Interviewer: What is the target, and where does the binder meet it?

Designer: It is the membrane-bound lysozyme inhibitor of C-type lysozyme from Yersinia enterocolitica. The binder, an antibody Fv, covers several strands and their neighbouring loops. Every structure and binding effect discussed here is computed, not measured.

Interviewer: The target sequence is: CSLVQPKNETLHYQCGGTKLTVMQDNKQDKVSLVLDGKQLTLPQVRAASGAKYSDNHYTFWSKGNTAFVERDEKVIINDCRLLTTPNDSILQGEDR

The starting binder is: VH: EVTLKESGPALVKPTQTLTLTCTFSGFSLTNPADDVGWIRQPPGKALEWLANIDHLDRKHYNPSLKNRLTISKDTSKNQVVLTMTNMDPVDTATYYCARTEKDTIRVWGQGTMVTVSS VL: DIQMTQSPSSLSASVGDRVTITCLASEDIYNELAWYQQKPGKAPKLLIYAADRLESGVPSRFSGSGSGTDYTLTISSLQPEDFATYYCQQNAYLPFTFGGGTKVEIK

The predicted pose of the binder on its target:
């Protein structure tokens, strides 16, 4: 019998020339990230495609290994790609 | 300004395969927030969503038509192509391509009428 | 699939009337609902998205409301150019699904 077990994960994205770190809390269906010097916690909301997390001001929306961030319905961080390289100390850093 | 235009045959015989091309401008299918899809409307009837394709070439199809539909894109030409096999007179409809932004269908092409008749 | 039941199927009203169109989803769609206007021979035009947000360039006499499974489009003061068929559409789940339409005729 296979059960889905929620996990807390740290997701690392490369968004153009910058990085975005997203703490995923799958037990409470939330993500946490730092934007504009502020710690944000965004609950999951319904989306037809991808995984969408939003409070009334910020949205983090992932689709496969890509993501974007909105503030007040405007994209403020675009072209984020999930870094899928293992956090193994023997690997040096080409981002994927 | 975002525009989309459908092209393809106006008349198709039963059992033939329909191929429709959507050529769009004002955006490129390179952004996670965007996808391009197809919707049809039989004369005098309600709208039916058919398929979409996103920037990573991920595809979704209406399950009622999944075995008959194929969607593909050519990002360099700003084109999306829909193929629908085994056409039948009940498939007579206006076919629209449309830009979906953040899962909202925002901009529609003018549509192309496809009649399926012997 | 989410079934969208739209009512009434048609209505007649006078210029200046308040018109209300109802859309009922077969399960919760979390305010992921759009309203479209379609005039004869034309493509649909987006009026309202996210249940209650007015699309840019759409007259303010159009408004949306509702939550859960029950949603409403209101035209506060019907104008002659509002003769059209109106469709609701849910975008919470694939496949996207549309209501059957409401034809608005002006007396």
């Amino acid at each position: 019998c296979s059960l889905v077990q929620p996990k807390n994960e740290t997701l690392h994205y490369q968004c153009g020339g910058t990085k975005l770190t997203v703490m995923q809390d799958n037990k409470q269906d939330k993500v946490s990230l730092v934007l504009d010097g502020k710690q944000l916690t965004l609950p999951q909301v319904r989306a037809a495609s991808g995984a969408k997390y939003s409070d009334n001001h910020y949205t983090f929306w992932s689709k496969g290994n890509t993501a974007f961030v909105e503030r007040d319905e405007k994209v403020i961080i675009n072209d984020c790609r999930l870094l899928t390289t293992p956090n193994d100390s023997i690997l040096q850093g080409e981002d994927r | 300004e975002v525009t989309l235009k459908e092209s393809g045959p106006a008349l198709v015989k039963p059992t033939q395969t329909l191929t429709l091309t959507c050529t769009f401008s004002g955006f490129s299918l390179t952004n996670p927030a965007d996808d391009v899809g197809w919707i049809r409307q039989p004369p005098g009837k309600a709208l039916e969503w058919l398929a979409n394709i996103d920037h990573l070439d991920r595809k979704h199809y209406n399950p009622s038509l999944k075995n008959r539909l194929t969607i593909s894109k050519d990002t360099s030409k700003n084109q999306v192509v829909l193929t629908m096999t085994n056409m039948d007179p009940v498939d007579t409809a206006t076919y629209y391509c449309a830009r979906t932004e953040k899962d909202t269908i925002r901009v529609w092409g003018q549509g192309t009428m496809v009649t399926v008749s012997s | 699939d989410i079934q969208m039941t739209q009512s009434p199927s048609s209505l007649s009203a006078s210029v200046g009337d308040r018109v209300t169109i109802t859309c009922l989803a077969s399960e919760d769609i979390y305010n992921e609902l759009a309203w479209y206007q379609q005039k004869p021979g034309k493509a649909p035009k987006l009026l309202i998205y996210a249940a209650d947000r007015l699309e840019s360039g759409v007259p303010s006499r159009f408004s949306g409301s509702g939550s859960g499974t029950d949603y409403t489009l209101t035209i506060s003061s019907l104008q002659p150019e509002d003769f059209a068929t109106y469709y609701c559409q849910q975008n919470a789940y694939l496949p996207f699904t549309f209501g059957g339409g409401t034809k608005v005729e002006i007396k």

How do they fit together?

Designer: H: and L: mark the binder's heavy and light chains, numbered sequentially rather than by an antibody scheme, and unprefixed residues are the target's. The heavy chain lies across Trp61, Lys63, Thr66 and Phe68. The light chain reaches Arg46 and Lys52, and both meet Ala48 and Glu73.

Interviewer: What happens with histidine in place of L:Tyr49 and isoleucine in place of L:Tyr93?

Designer: The design is predicted to bind more weakly than the start, so neither edit is kept. The framework histidine still hydrogen-bonds to Glu73, and the isoleucine in CDR-L3 still rests against Arg46. However, neighbouring L:Ala92 loses its backbone hydrogen bond to Arg46. That may be the cost, though this design cannot separate the two edits.

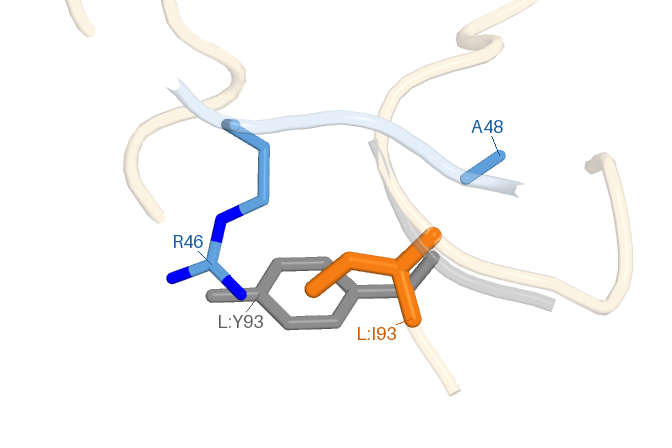
Isoleucine in place of L:Tyr93 near Arg46 and Ala48, with the old side chain gray, the new one orange and target residues blue. In every panel, a dashed line is a polar contact in that particular model; only those that persist from model to model count as bonds in the text.

Interviewer: And glycine in place of H:Asp103?

Designer: Predicted affinity is far lower, and the aspartate stays. From CDR-H3 it hydrogen-bonds to the backbone of Ala48 and Ser49 and to the Ser49 side chain, lies against Trp61 and forms a salt bridge with Lys63. Glycine has no side chain for that work, a likely explanation, although this design yields no reliable structure.

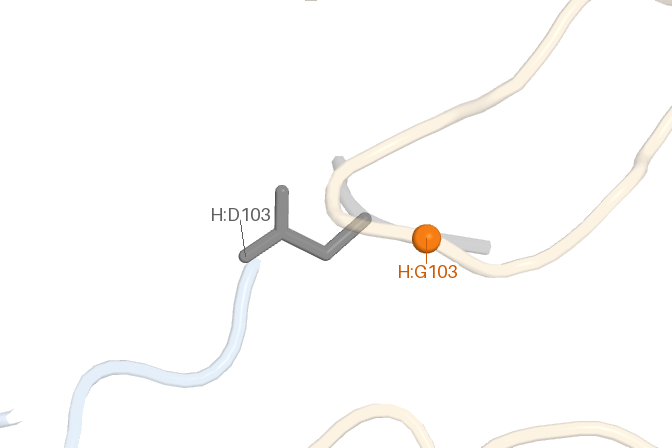
Glycine in place of H:Asp103, with the old binder laid onto the new pose and no target residue close enough to draw.

Interviewer: What about glutamate in place of both H:Ala33 and H:Arg58?

Designer: That design is predicted to bind more tightly and becomes the best design so far. H:Glu33 contacts Phe68 as the alanine does, while H:Glu58 gives up the arginine's contact with Lys63. H:Pro32 also gains contacts with Ala67 and Asp79. Removing a positive charge beside Lys63 could help, but neither edit can take the credit alone.

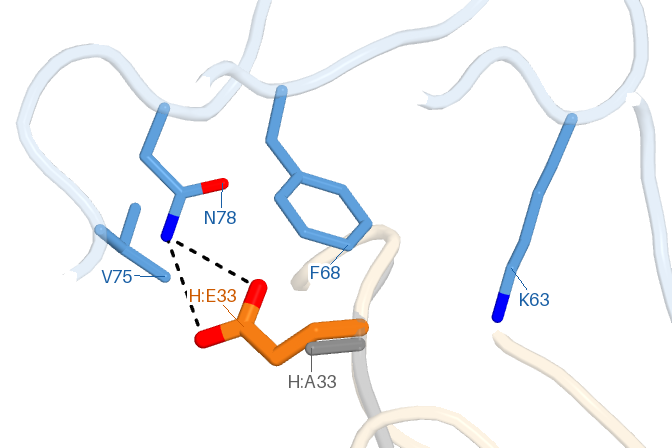
Glutamate in place of H:Ala33, with Lys63, Phe68, Val75 and Asn78.

Interviewer: How does isoleucine in place of H:Pro32 fare?

Designer: It is predicted to be strongly deleterious and is dropped. This CDR-H1 proline nestles against Thr66, Ala67, Phe68 and Asp79, with its backbone hydrogen-bonded to Lys63. A side chain that branches next to the backbone may fit badly there, but the new structure is too uncertain to tell.

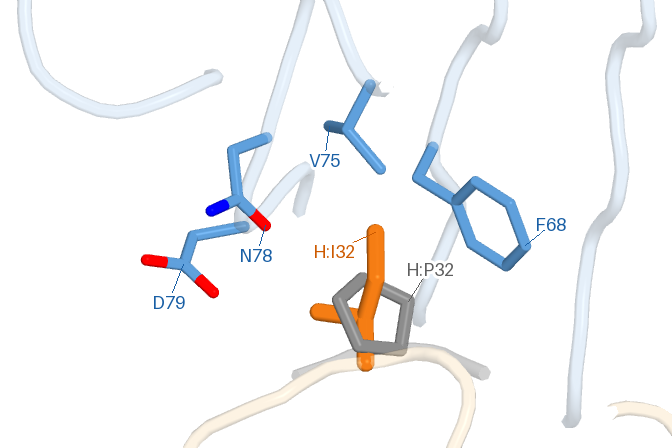
Isoleucine in place of H:Pro32, with the old binder laid onto the new pose near Phe68, Val75, Asn78 and Asp79.

Interviewer: And asparagine in place of H:Glu33?

Designer: The edit is predicted to be neutral, so glutamate remains. Asparagine keeps the Phe68 contact, suggesting that a negative charge is not essential here. H:Pro32 loses touch with Asp79, and H:His55 and H:Leu56 with Thr66, at no evident net cost.

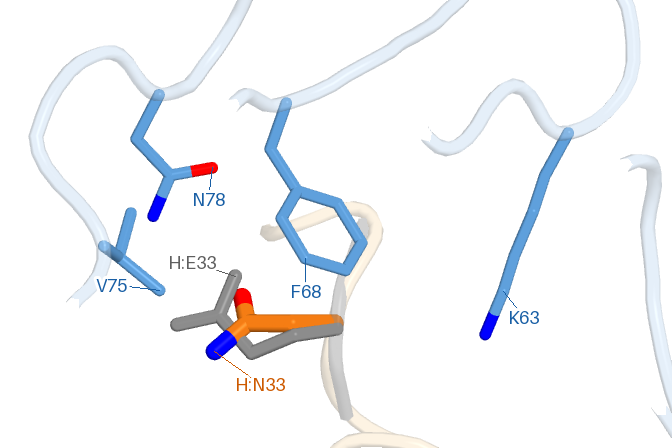
Asparagine in place of H:Glu33, beside Lys63, Phe68, Val75 and Asn78.

Interviewer: What does glutamine in place of H:Pro32 do?

Designer: Predicted affinity is about the same, and proline stays. Glutamine preserves most of its contacts and adds hydrogen bonds to Thr66 and the backbone of Trp61 and Ala67. Losses may offset those gains: H:Leu56 leaves Thr66, and H:Lys102 loses its hydrogen bond to the Glu73 backbone.

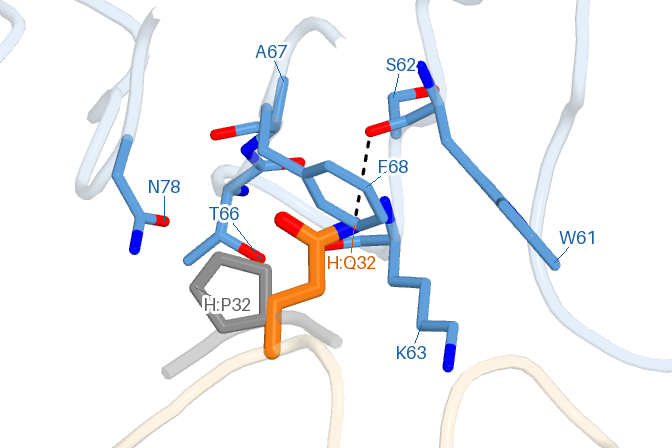
Glutamine in place of H:Pro32, among Trp61, Lys63, Thr66, Ala67 and Phe68.

Interviewer: And asparagine in place of H:Pro32?

Designer: This design is predicted to bind slightly more weakly and is set aside. The shorter amide hydrogen-bonds to the Ala67 backbone but lacks glutamine's bonds to Trp61 and Thr66. The same losses appear at H:Leu56 and H:Lys102, and the backbone bond between L:Ala92 and Ala48 goes too. Asparagine seems to compensate less fully.

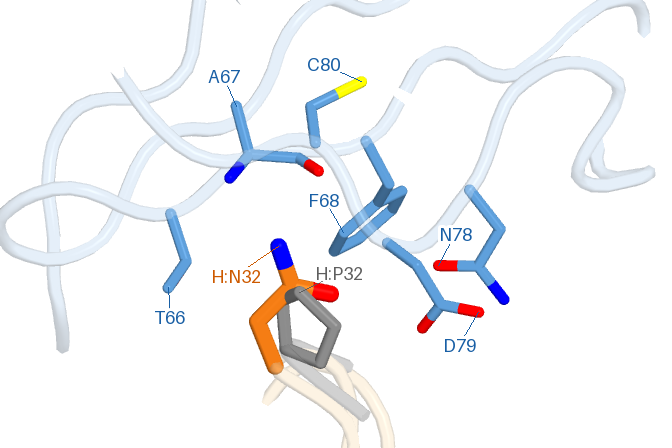
Asparagine in place of H:Pro32, with Thr66, Ala67, Phe68 and Asp79.

Interviewer: What about serine in place of H:Leu56?

Designer: Predicted affinity is slightly lower, so leucine is retained. In CDR-H2 it leans on Thr66, whereas the small, polar serine finds no lasting partner. Hydrogen bonds from H:Pro32 to Lys63 and from L:Tyr49 to Glu73 also disappear, perhaps partly balanced by H:Asp103 gaining a salt bridge with Lys63.

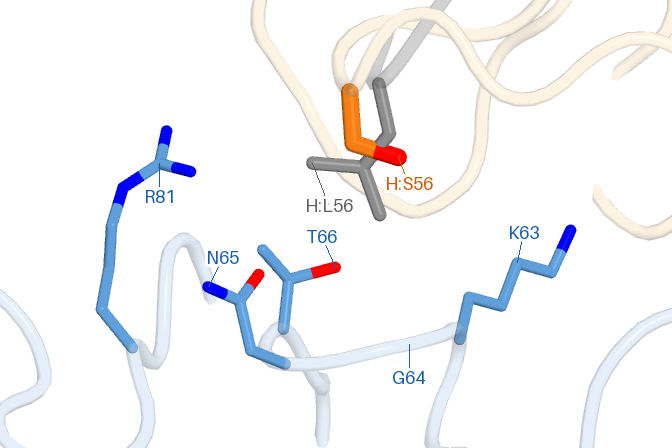
Serine in place of H:Leu56, near Lys63, Asn65, Thr66 and Arg81.

Interviewer: And tryptophan in place of H:Leu56?

Designer: That design is predicted to bind far more weakly and is discarded. The large ring keeps Thr66 and reaches Arg81, but H:Pro32 loses its hold on Lys63, Thr66 and Ala67, and H:Glu33 ends up near the likewise negative Glu70. The bulk appears to displace the neighbouring loop.

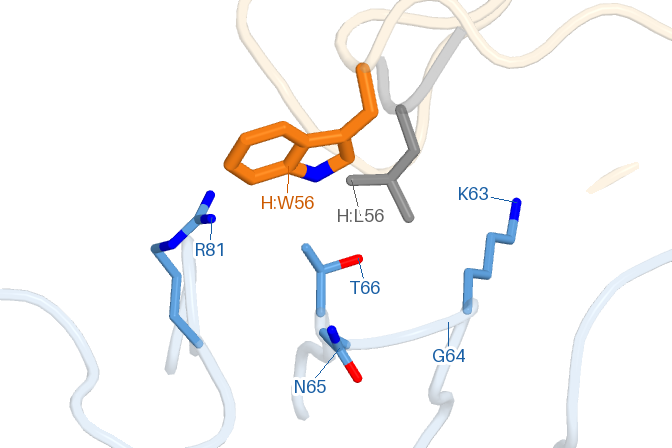
Tryptophan in place of H:Leu56, near Lys63, Asn65, Thr66 and Arg81.

Interviewer: How does tyrosine in place of L:Leu94 turn out?

Designer: It is predicted to be beneficial and is carried forward. The CDR-L3 leucine only grazes Ala48, while tyrosine lies against both Ala48 and Ser49. A broad aromatic ring plausibly covers these small loop residues better. H:His55 also gains contact with Lys63.

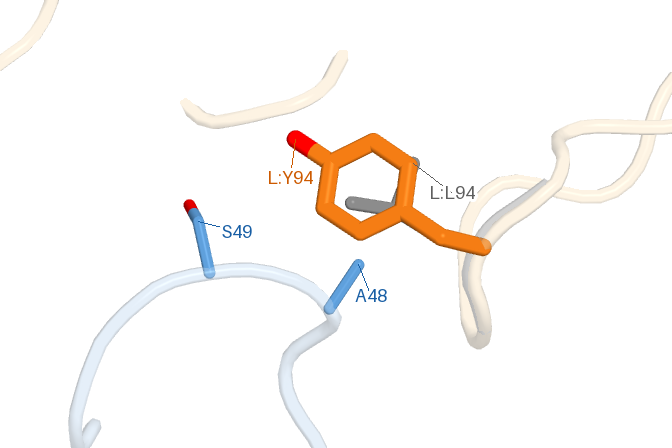
Tyrosine in place of L:Leu94, beside Ala48 and Ser49.

Interviewer: And tryptophan in place of L:Tyr94?

Designer: Predicted affinity is slightly higher, making this the best design so far. Tryptophan stays against Ala48 and adds a hydrogen bond to its backbone, which suits the ring's NH donor. The Ser49 contact is lost, as is the contact of L:Phe96 with Ala48, which may limit the gain.

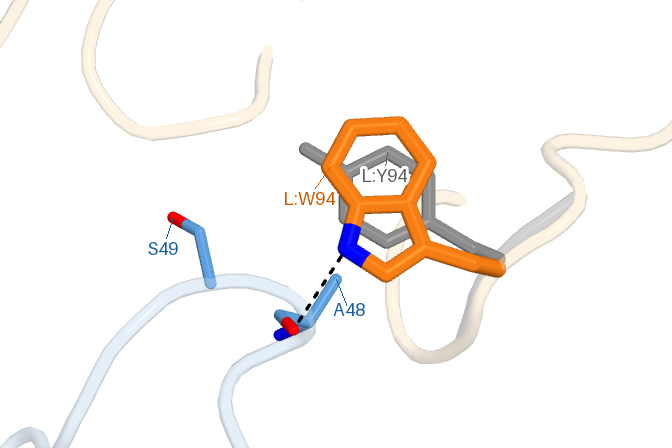
Tryptophan in place of L:Tyr94, beside Ala48 and Ser49.

Interviewer: What about isoleucine in place of L:Tyr93 by itself?

Designer: The edit is predicted to be deleterious, so tyrosine stays. Its ring rests against Arg46, whereas isoleucine only brushes Arg46 and Ala48. L:Tyr30 gains a hydrogen bond to Arg46, but L:Glu32 loses its salt bridge with Lys52, and H:Pro32 and H:His55 leave Thr66. An aromatic face probably suits arginine's flat, charged group better.

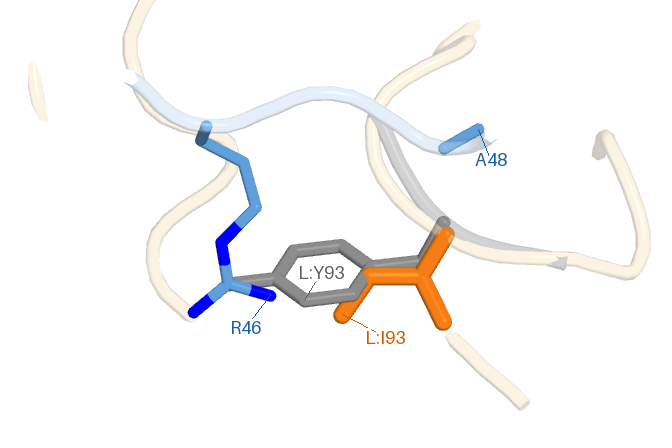
Isoleucine in place of L:Tyr93, with Arg46 and Ala48.

Interviewer: What does lysine in place of H:Asn31 do?

Designer: The design is predicted to bind slightly more tightly, and the lysine is kept. Asparagine in this CDR-H1 position hardly reaches Asn78 and Asp79. The longer, positive lysine lies against Asp79 and forms a salt bridge with it, the likely source of the gain.

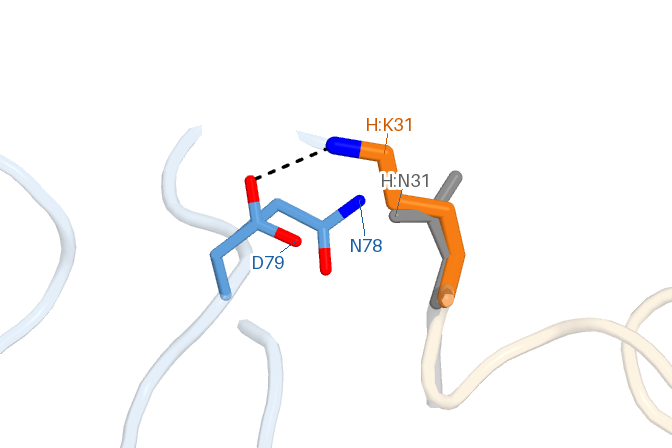
Lysine in place of H:Asn31, near Asn78 and Asp79.

Interviewer: And arginine in place of H:Lys31?

Designer: Predicted affinity is essentially unchanged, so lysine remains. Arginine loses the close packing with Asp79 but preserves the salt bridge, suggesting that charge matters more here than exact shape.

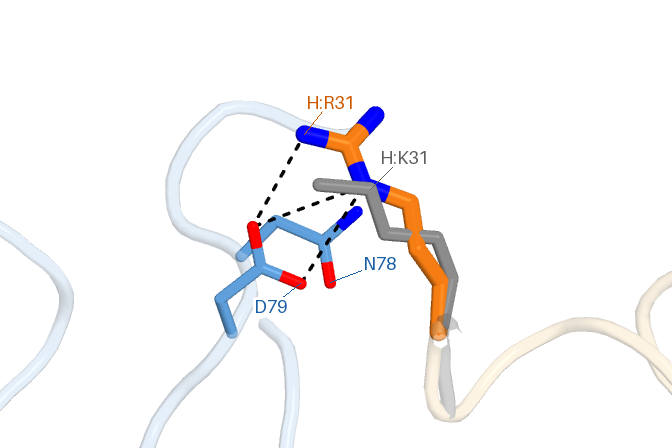
Arginine in place of H:Lys31, near Asn78 and Asp79.

Interviewer: What about threonine in place of H:Lys31 together with glutamine in place of H:Asp103?

Designer: The pair is predicted to be deleterious, and neither is adopted. Threonine gives up the Asp79 salt bridge. Glutamine still bonds to the backbone of Ala48 and Ser49 and touches Trp61, but misses the bond to the Ser49 side chain. Meanwhile, L:Trp94 switches its hydrogen bond from Ala48 to Ser49. Either edit, or both, could be responsible.

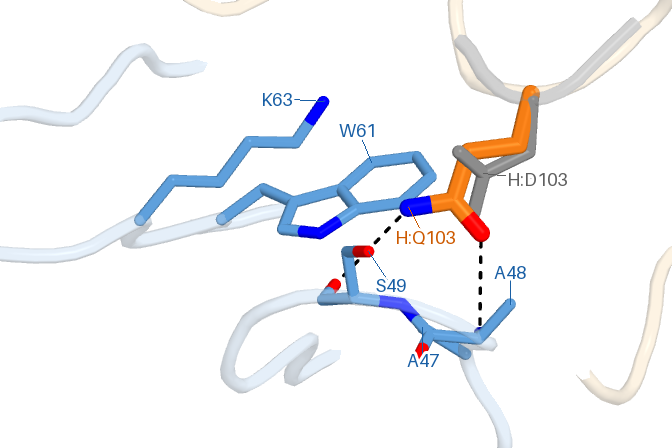
Glutamine in place of H:Asp103, with Ala48, Ser49, Trp61 and Lys63.

Interviewer: How does valine in place of H:Lys102 fare?

Designer: Predicted affinity is much lower, and the CDR-H3 lysine stays. It lies along Trp61, Phe68 and Glu70, forms a salt bridge with Glu70 and hydrogen-bonds to the Glu73 backbone. Valine keeps only the contacts with the two aromatic residues, so hydrophobic packing alone seems insufficient.

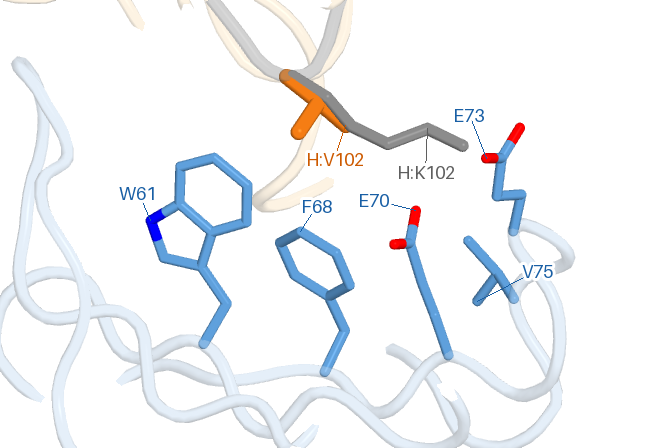
Valine in place of H:Lys102, among Trp61, Phe68, Glu70 and Glu73.

Interviewer: And tyrosine in place of L:Ala92?

Designer: This design is predicted to bind far more weakly and goes no further. Tyrosine keeps the backbone bond with Ala48 and contacts Arg46, trading alanine's backbone hydrogen bond to it for a side-chain one. Elsewhere, L:Tyr30 leaves Arg46, H:Lys102 leaves Phe68 and H:His55 leaves Lys63, while CDR-H2 picks up the target's terminal Asp95 and Arg96. The ring may disturb the overall fit, though its own contacts do not explain so large a drop.

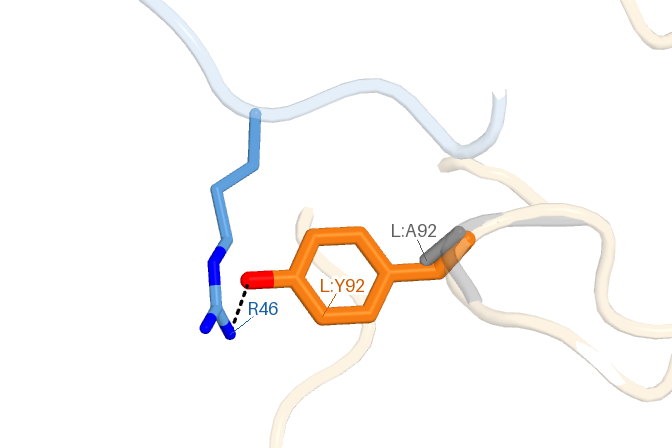
Tyrosine in place of L:Ala92, beside Arg46.

Interviewer: What happens with leucine in place of L:Trp94?

Designer: Predicted affinity is lower, so tryptophan is retained. Returning to the starting residue removes the hydrogen bond to the Ala48 backbone and leaves only a glancing contact. H:Asp103 and L:Phe96 gain contact with Ala48, apparently without replacing what the ring provides.

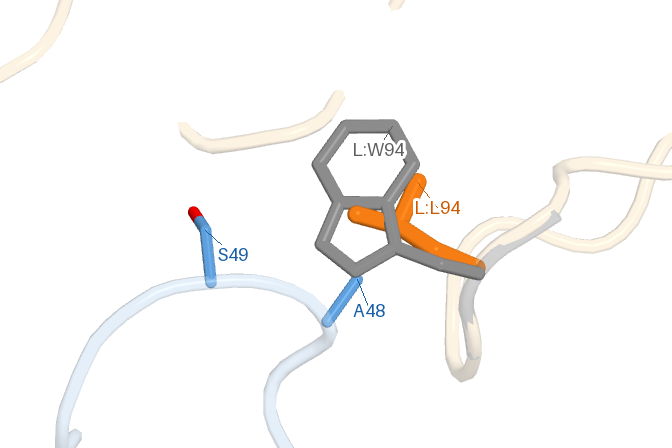
Leucine in place of L:Trp94, with Ala48 and Ser49.

Interviewer: And arginine in place of H:Glu33?

Designer: It is predicted to be slightly deleterious, and glutamate stays. In the best design so far, glutamate touches Phe68 and also hydrogen-bonds to Asn78. Arginine keeps Phe68 and reaches Val75 but lacks that bond, while H:Lys31, H:Leu56 and H:Lys102 lose some contact with the target. Since asparagine is tolerated, arginine's size or positive charge may be the problem.

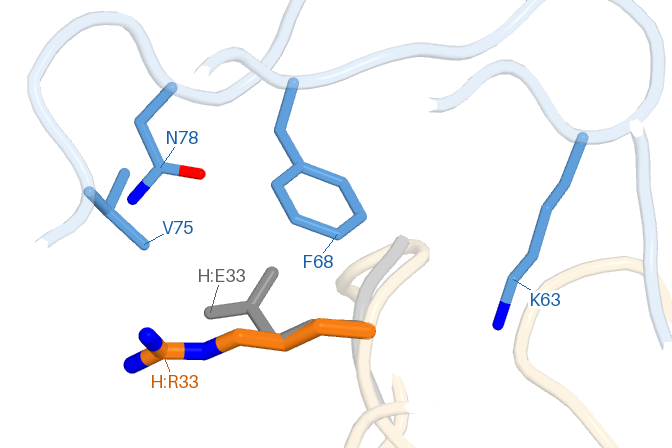
Arginine in place of H:Glu33, near Lys63, Phe68, Val75 and Asn78.

Interviewer: Which design is best overall?

Designer: The one combining H:Lys31, H:Glu33, H:Glu58 and L:Trp94. It is predicted to bind far more tightly than the start, and its interface is modelled with confidence.

Its sequence is: VH: EVTLKESGPALVKPTQTLTLTCTFSGFSLTKPEDDVGWIRQPPGKALEWLANIDHLDEKHYNPSLKNRLTISKDTSKNQVVLTMTNMDPVDTATYYCARTEKDTIRVWGQGTMVTVSS VL: DIQMTQSPSSLSASVGDRVTITCLASEDIYNELAWYQQKPGKAPKLLIYAADRLESGVPSRFSGSGSGTDYTLTISSLQPEDFATYYCQQNAYWPFTFGGGTKVEIK

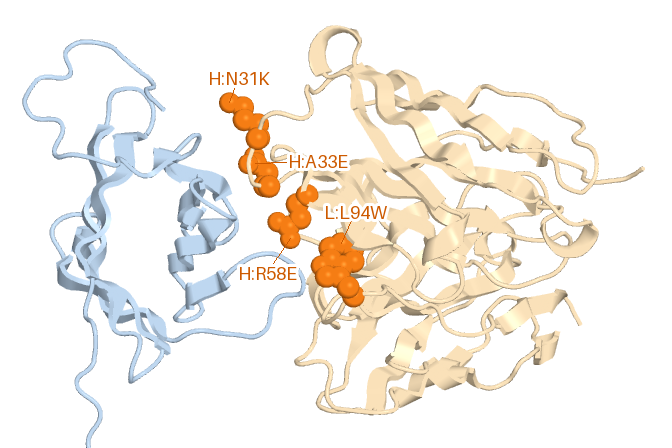
The whole final complex, with the target pale blue, the binder pale orange and side chains that differ from the start as orange spheres.

Interviewer: So what does this target want from a binder?

Designer: The predictions favor a charged CDR-H3, with H:Lys102 reaching across Trp61 and Phe68 to Glu70, and H:Asp103 hydrogen-bonding to Ala48 and Ser49. In CDR-L3 they favor a small L:Ala92, an aromatic L:Tyr93 against Arg46, and another aromatic against Ala48, where L:Trp94 is slightly ahead of tyrosine.

Elsewhere in the heavy chain, they favor H:Lys31 or arginine facing Asp79, H:Pro32 or glutamine beside Ala67 and Phe68, and a medium-sized H:Leu56 on Thr66. H:Glu33 and H:Glu58 are supported as a pair, though H:Asn33 serves about as well.

They argue most strongly against stripping the polar groups from H:Lys102 or H:Asp103, putting isoleucine in place of H:Pro32, or putting large rings in place of H:Leu56 or L:Ala92.